The binder covers a mostly helical face of a death domain-containing protein from Paraburkholderia. Leucine, valine and aromatic side chains form a hydrophobic strip across this face, with acidic residues along one edge and an exposed loop at one end.

The target sequence is: MSRQKIADELNELCLALFDGWCERRCVIPLAYLLHVWPIVDATQRSFKRLRDNLRDLECWHLNDLSDEDSGRIRYLLSVLSQQTGSVVSTSTN

The starting minibinder, 64 residues long, is: MRRRRKLSSSAEEAWSRIRKLRPMFKEVLREAEGRDGEGRRELLEESAPEIRRRARLAILLLFS

Predicted structure:
Amino acid sequence: MSRQKIADELNELCLALFDGWCERRCVIPLAYLLHVWPIVDATQRSFKRLRDNLRDLECWHLNDLSDEDSGRIRYLLSVLSQQTGSVVSTSTN
Amino acid sequence: MRRRRKLSSSAEEAWSRIRKLRPMFKEVLREAEGRDGEGRRELLEESAPEIRRRARLAILLLFS
């Protein structure tokens, strides 16, 4: 799966968050999201920015997130971790 | 009384702009799915900066 396809998937997952926060008029979560979304290029920098903002949102504003929001954010962070947090230090014996 | 309504009117305008971004972006993602390779990137490069710019302006209105 190419990075571009992963970026497209991330953009769609974030759209679900966007939709819910617009409906509930949640300004703070939207500000966090819209600072880094949508992802235009599938670069480490773009993925890292999205990851960091979602982590900060969860860390500082957990009470503004529904259970469904938190579940989606956790999934997004899992995907982002695979794309950014995988330090390629494969050591063959 | 010249500043009483500025924020609530701006907030409603900002939310209206933010809501409009959703169908725009969803349509772009749909069209990108129908394309591959360079066509997808070209579409996103043309559409996403405009969406992001409008989103930034709308957020600024909410915080002002």
């Amino acid at each position: 799966m190419s990075r571009q396809k992963i970026a497209d998937e991330l953009n769609e997952l974030c759209l679900a968050l966007f939709d819910g926060w617009c409906e509930r008029r949640c300004v703070i979560p939207l500000a966090y999201l819209l600072h880094v979304w949508p992802i235009v290029d599938a670069t480490q920098r773009s993925f890292k920015r999205l990851r960091d903002n979602l982590r900060d949102l969860e860390c500082w504003h957990l009470n503004d997130l529904s259970d469904e929001d938190s579940g989606r954010i956790r999934y997004l962070l899992s995907v982002l971790s695979q794309q950014t947090g995988s330090v390629v230090s494969t050591s063959t014996n | 009384m010249r500043r009483r309504r500025k924020l609530s009117s701006s907030a409603e305008e900002a939310w209206s702009r933010i809501r409009k971004l959703r169908p725009m972006f969803k349509e772009v993602l749909r069209e990108a799915e129908g394309r591959d390779g360079e066509g997808r990137r070209e579409l996103l490069e043309e559409s996403a900066p405009e969406i992001r710019r409008r989103a930034r302006l709308a957020i600024l209105l909410l915080f002002s």

The binder lays two helices on this surface. Helix 1 follows target N11, L15, F18 and D19, while helix 2 crosses target V27, A31 and L34 and the loop bearing P38 and V40. All structures here are computer models, and the effects on binding are predicted from them rather than measured. Every substitution is in the binder, and each design is built on and compared with the best so far, which I call the reference.

## Design 1: R22Y

Binder R22, in helix 1, lies against target F18 and forms a salt bridge with target D19. Binding-wise, the R22Y variant is predicted to be improved, and it becomes the reference. The tyrosine keeps contact with both residues and adds target L15, which binder L29 now reaches too. The salt bridge appears dispensable, perhaps because a neutral side chain is easier than a charged one to place beside these hydrophobic residues.

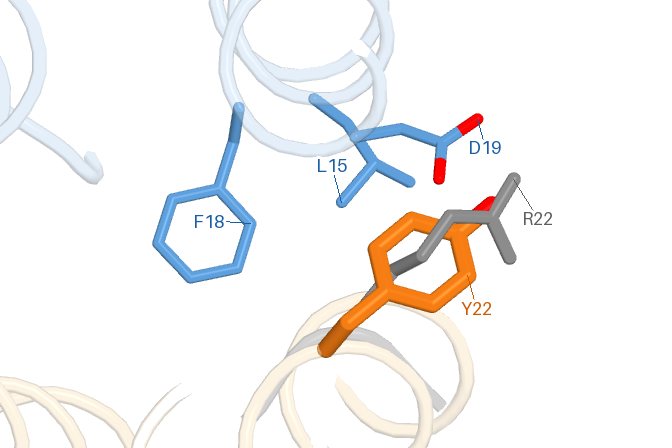
R22Y beside target L15, F18 and D19, with the old side chain in gray, the new one in orange and the target's residues in blue. Each close-up shows one of several predicted models, with close polar atoms joined by dashes; the discussion ignores those that don't recur across predictions.

## Design 2: F25M

Binder F25, a turn further along, touches target F18, L34, W37 and P38. Edited by F25M, the binder is expected to bind more strongly, so the methionine is carried forward. It retains target W37 and P38 and trades F18 and L34 for L15. Binder L21 picks up target F18, although binder I59 loses target L34. A flexible hydrophobic chain may fit this uneven surface more easily than a rigid ring.

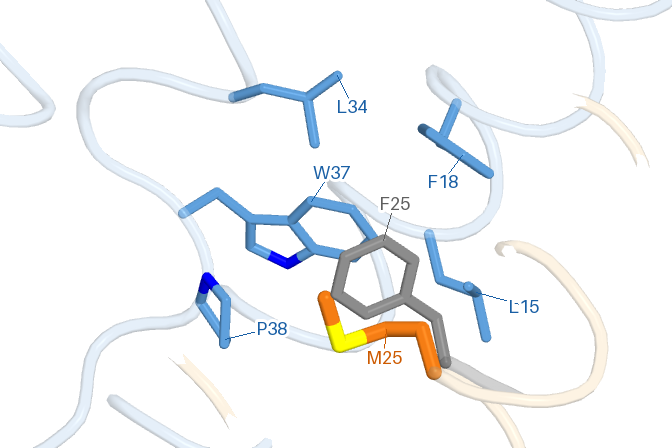
F25M among target L15, F18, L34, W37 and P38.

## Design 3: Y22K

Binder Y22 spans target L15, F18 and D19. Introducing Y22K decreases the predicted affinity, and the tyrosine stays. Lysine restores the salt bridge to target D19 and touches F18, but gives up L15, much like the original arginine. I infer that pairing with the aspartate does not repay the cost of holding a long, charged side chain at this hydrophobic edge.

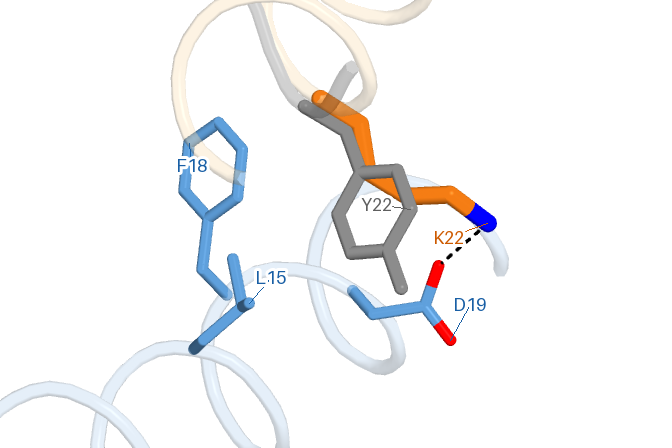
Y22K with target L15, F18 and D19.

## Design 4: R40L+L44K+R56Y+F63L

All four positions are in helix 2. Binder R40 touches target Q4, forms a salt bridge with D8 and hydrogen-bonds to the backbone of V40. Binder L44 rests on that same valine, R56 grazes target H35, and F63 covers target V27.

Modelled binding after these substitutions moves sharply downward, and none is kept. The variant has no reliable bound arrangement from which to read new contacts. Removing the arginine's polar bonds or putting a charge against target V40 could each be costly, but the blame cannot be assigned to one substitution.

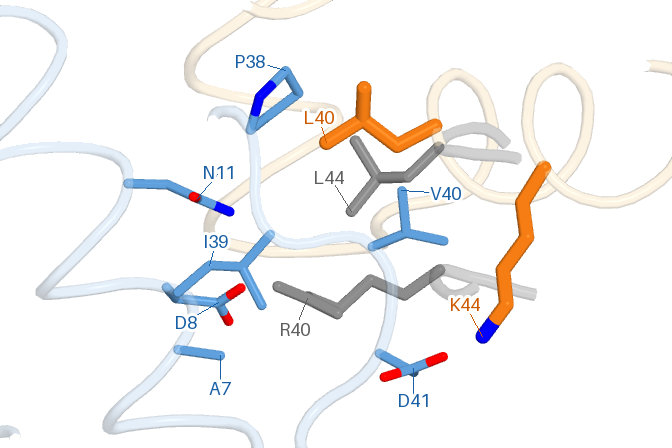
R40L and L44K, laid onto the reference pose, near target D8, N11, P38, V40 and D41.

## Design 5: R19E

Binder R19, in helix 1, makes a salt bridge with target E23. The R19E variant is impaired in predicted binding and is set aside. The glutamate finds its own partner in target R25, but further away binder R40 loses its backbone hydrogen bond and binder E33 comes close to the like-charged target E12. A positive charge may simply suit this largely acidic edge better.

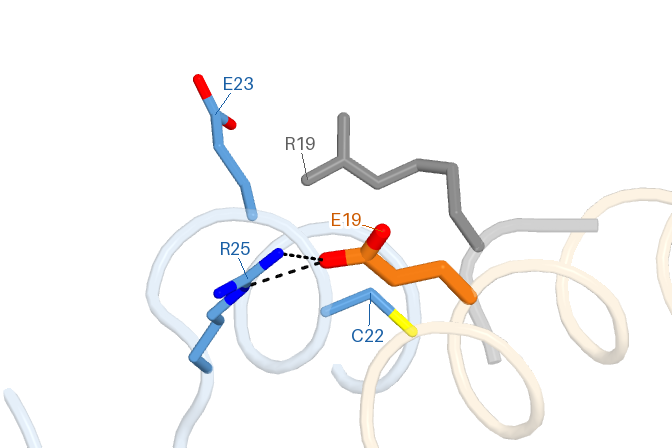
R19E with target C22, E23 and R25.

## Design 6: D36E

Binder D36 sits in the loop between the helices and only brushes target Q4. With D36E, the binder should bind about as strongly as before, according to the prediction, so the reference stands. The glutamate has the same charge and the same marginal contact. Binder L21 and R41 lose their contacts with target F18 and D41, respectively, at no evident cost.

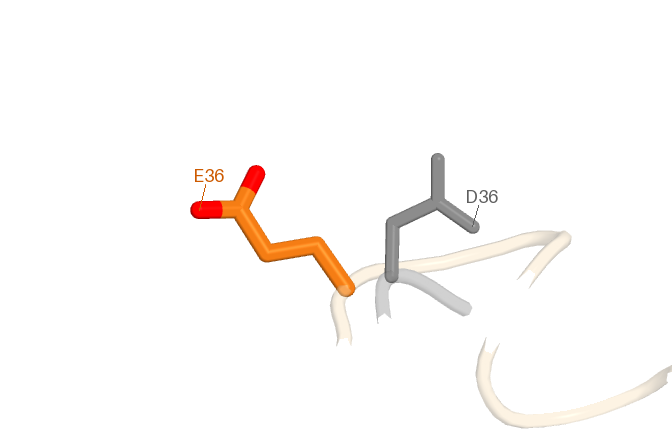
D36E, with no target residue near enough to be drawn.

## Design 7: E46T

Binder E46, in helix 2, has no persistent contact with the target. Introducing E46T leaves the computed affinity essentially unchanged, and it is not adopted. The threonine makes no lasting contact either, which probably explains the indifference.

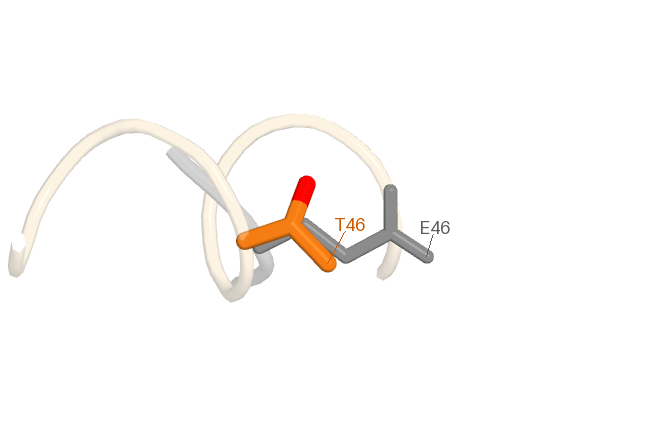
E46T, with no target residue within drawing distance.

## Design 8: R19E+Y22M+R52Y+I59V

In helix 1, binder R19 pairs with target E23, and Y22 covers target L15, F18 and D19. In helix 2, binder R52 hydrogen-bonds to the backbone of target W37 and P38, and I59 touches target L30 and A31.

Predicted binding drops steeply relative to the reference, and the set is discarded. The model gives no dependable placement for this binder. R19E was already unfavorable alone, and tyrosine is unlikely to reproduce the backbone bonds of binder R52, but the individual shares remain unknown.

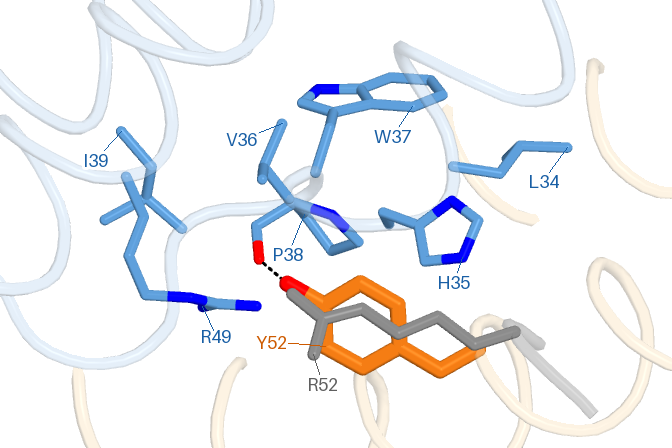
R52Y beside target L34, H35, W37 and P38.

## Design 9: L29I

Binder L29, late in helix 1, contacts target N11 and L15. In terms of modelled binding, the L29I variant is improved, making it the new reference. Isoleucine keeps target N11 and turns from L15 toward W37 and P38. Nearby, binder R30 gains a salt bridge with target E12, while binder M25 loses target L15. The benefit may come from this local rearrangement as much as from the isoleucine itself.

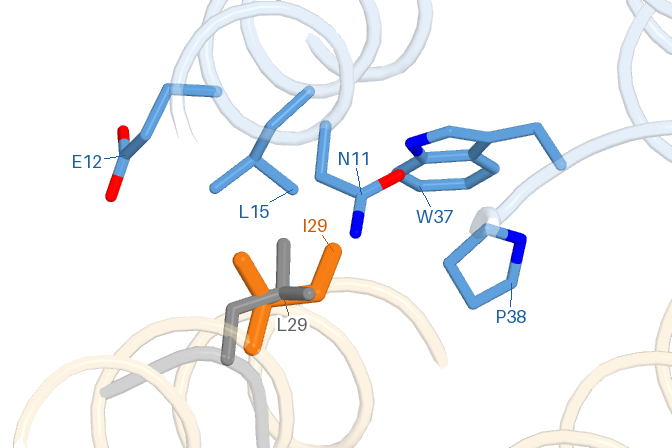
L29I with target N11, E12, L15, W37 and P38.

## Design 10: I18P

Binder I18, within helix 1, makes only glancing contact with target C22. If the binder is edited by I18P, it is predicted to bind far less strongly, and the reference is retained. No trustworthy complex emerges. Proline lacks the amide hydrogen needed for helical hydrogen bonding, so it probably distorts the helix that presents binder W15 and Y22.

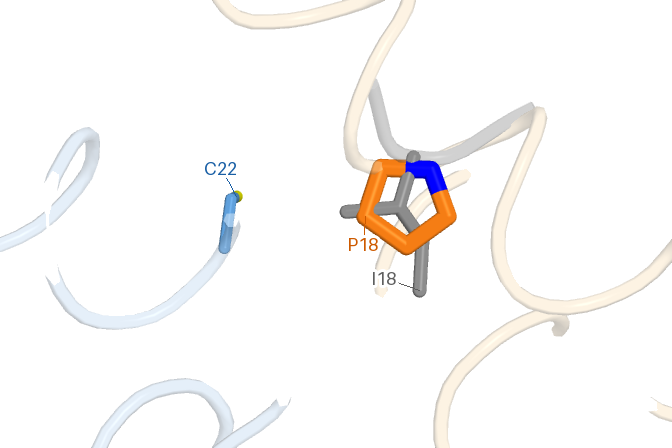
I18P next to target C22.

## Design 11: K26Y

Binder K26, in helix 1, lies against target L15. Introducing K26Y greatly decreases the expected affinity, so the lysine stays. The model cannot place this variant with confidence, leaving no contacts to explain the loss. A bulky ring may not fit where the slender lysine does, or the positive charge may matter near the target's acidic edge.

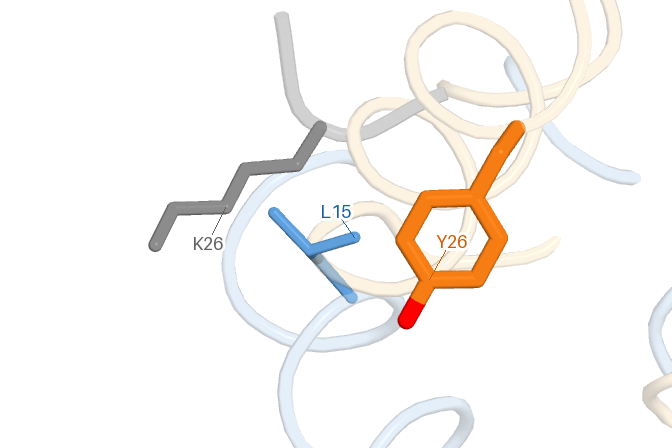
K26Y, laid onto the reference pose, beside target L15.

## Design 12: A48G

Binder A48, in helix 2, sets its methyl group against target P38. Per the model, binding after A48G moves downward, and the alanine is kept. Glycine scarcely reaches the proline, and new contacts from binder M25 to target L15 and binder I29 to target E12 do not compensate. Both the lost packing and glycine's poor helix propensity are plausible causes.

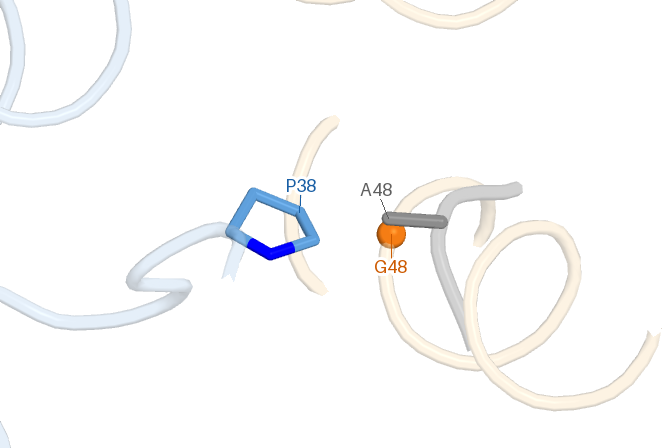
A48G opposite target P38.

## Design 13: Y22A

Binder Y22 still covers target L15, F18 and D19. The Y22A variant is about unchanged in predicted binding, and tyrosine remains in the reference. Alanine touches only target F18, while binder I18 settles against target C22. Since the ring can go at so little cost, the earlier gain from R22Y probably owes more to removing the long, positively charged side chain than to adding an aromatic one.

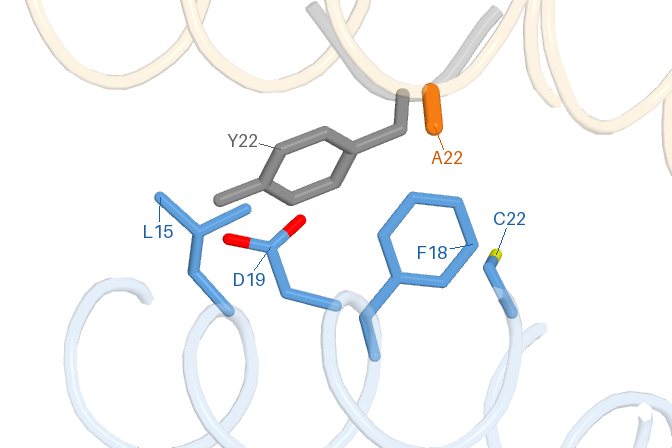
Y22A with target L15, F18, D19 and C22.

## Design 14: I18L

In the reference, binder I18 just skims target C22. Edited by I18L, the binder is expected to bind much more strongly, and this becomes the reference. Leucine rests against target F18, while binder R52 gives up its hydrogen bond to the backbone of target W37. Leucine branches further from the backbone than isoleucine and favors helices more, so it probably reaches the aromatic ring better while supporting helix 1.

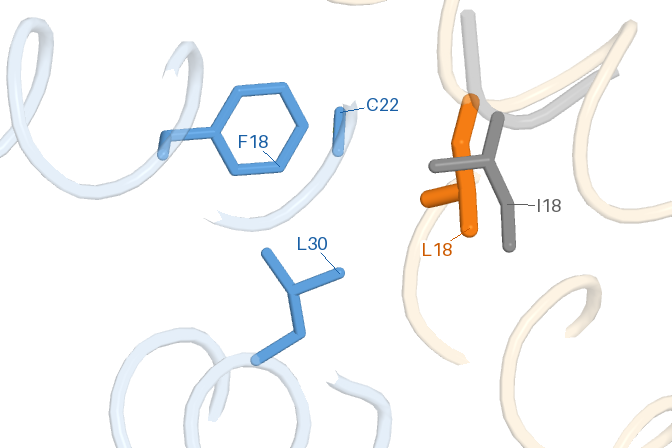
I18L among target F18, C22 and L30.

## Design 15: S8T+I29L+P49L+I59V

Binder S8 in helix 1 and P49 in helix 2 make no consistent target contact. Binder I29 touches target N11 and W37, and binder I59 touches target V27, L30 and A31.

Together, these substitutions increase the predicted affinity, and all four are carried forward. Binder T8 remains clear of the target, L49 reaches target V40, and V59 keeps only target A31. The restored L29 contacts target N11 and L15, binder M25 regains target L15, and binder R30 loses its salt bridge to target E12.

Replacing a helical proline with a leucine that meets the target is an attractive explanation, but nothing isolates it. Nor does the result show that reversing L29I helps in itself.

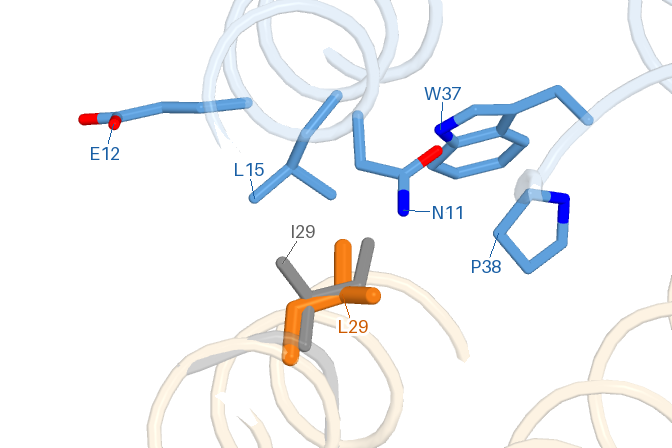
I29L with target N11, E12, L15, W37 and P38.

## Design 16: E33S

Binder E33, at the end of helix 1, touches target D8 and sits close to the like charges of target D8 and E12. Computed binding after E33S moves neither appreciably up nor down, so the glutamate stays. Serine keeps the contact with target D8 and removes the charge. Presumably water screens the repulsion at this rim, leaving little to gain.

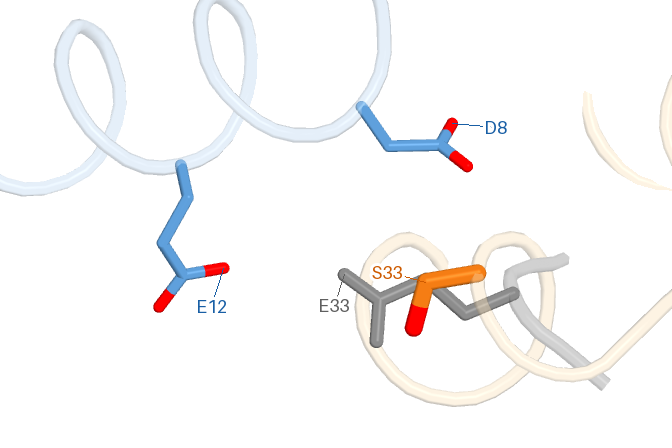
E33S near target D8 and E12.

## Design 17: R35L

Binder R35, in the connecting loop, has no stable contact with the target. Binding-wise, the R35L variant is predicted to be much the same, and the reference holds. A backbone hydrogen bond to target Q4 appears, but without evident benefit, perhaps because it lies at the exposed margin of the interface.

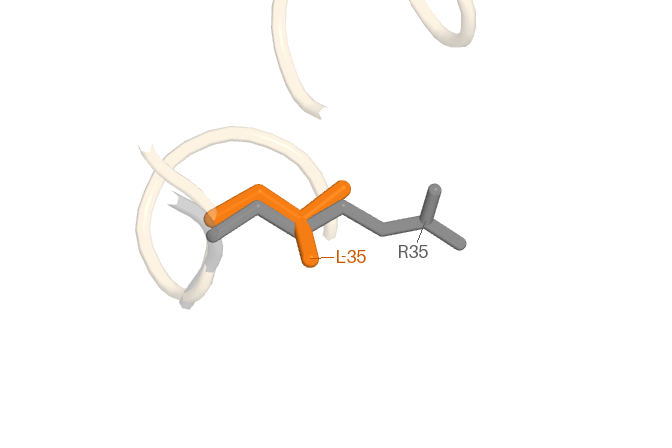
R35L, with no target residue close enough to be shown.

## What the target wants

The best design overall is design 15, which carries S8T+I18L+R22Y+F25M+P49L+I59V relative to the start. It is predicted to bind far more strongly than the starting binder, and its interface is modelled with confidence.

Its sequence is: MRRRRKLTSSAEEAWSRLRKLYPMMKEVLREAEGRDGEGRRELLEESALEIRRRARLAVLLLFS

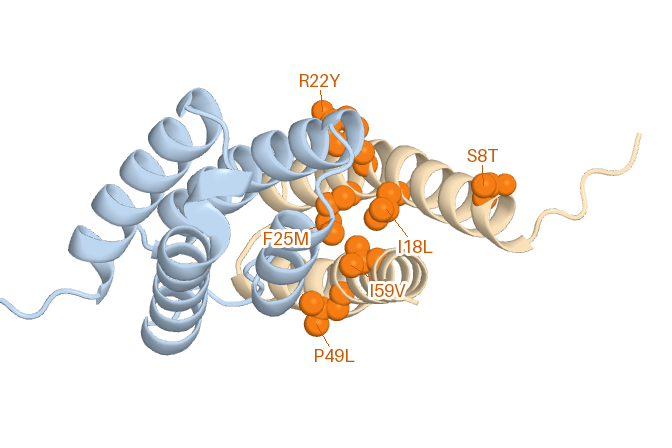
The whole final complex, with the target in pale blue, the binder in pale orange and the side chains that differ from the start as orange spheres.

The predictions favor hydrophobic side chains of the right shape along helix 1. The clearest case is leucine at binder position 18, against target F18, followed by methionine at 25, between target L15, W37 and P38. Position 22 does best uncharged, with tyrosine or alanine, and position 29 accommodates leucine or isoleucine beside target N11. Binder W15 covers target R25, V27 and L30, though it was never varied.

On helix 2, the favored design puts binder L44 and L49 against target V40, A55 against L34, V59 against A31, and L62 and F63 against V27. Binder R40 pairs with target D8, and binder R52 lies against target L34 and P38. None of these was tested alone, so their individual importance is uncertain.

The predictions argue against proline at binder position 18, glycine at 48, a positive charge at 22, and replacing R19 with glutamate or K26 with tyrosine. The substitutions tried at peripheral positions 33, 35, 36 and 46 make little difference. Overall, they favor intact helices and a close fit to the target's hydrophobic strip over adding salt bridges at its edge.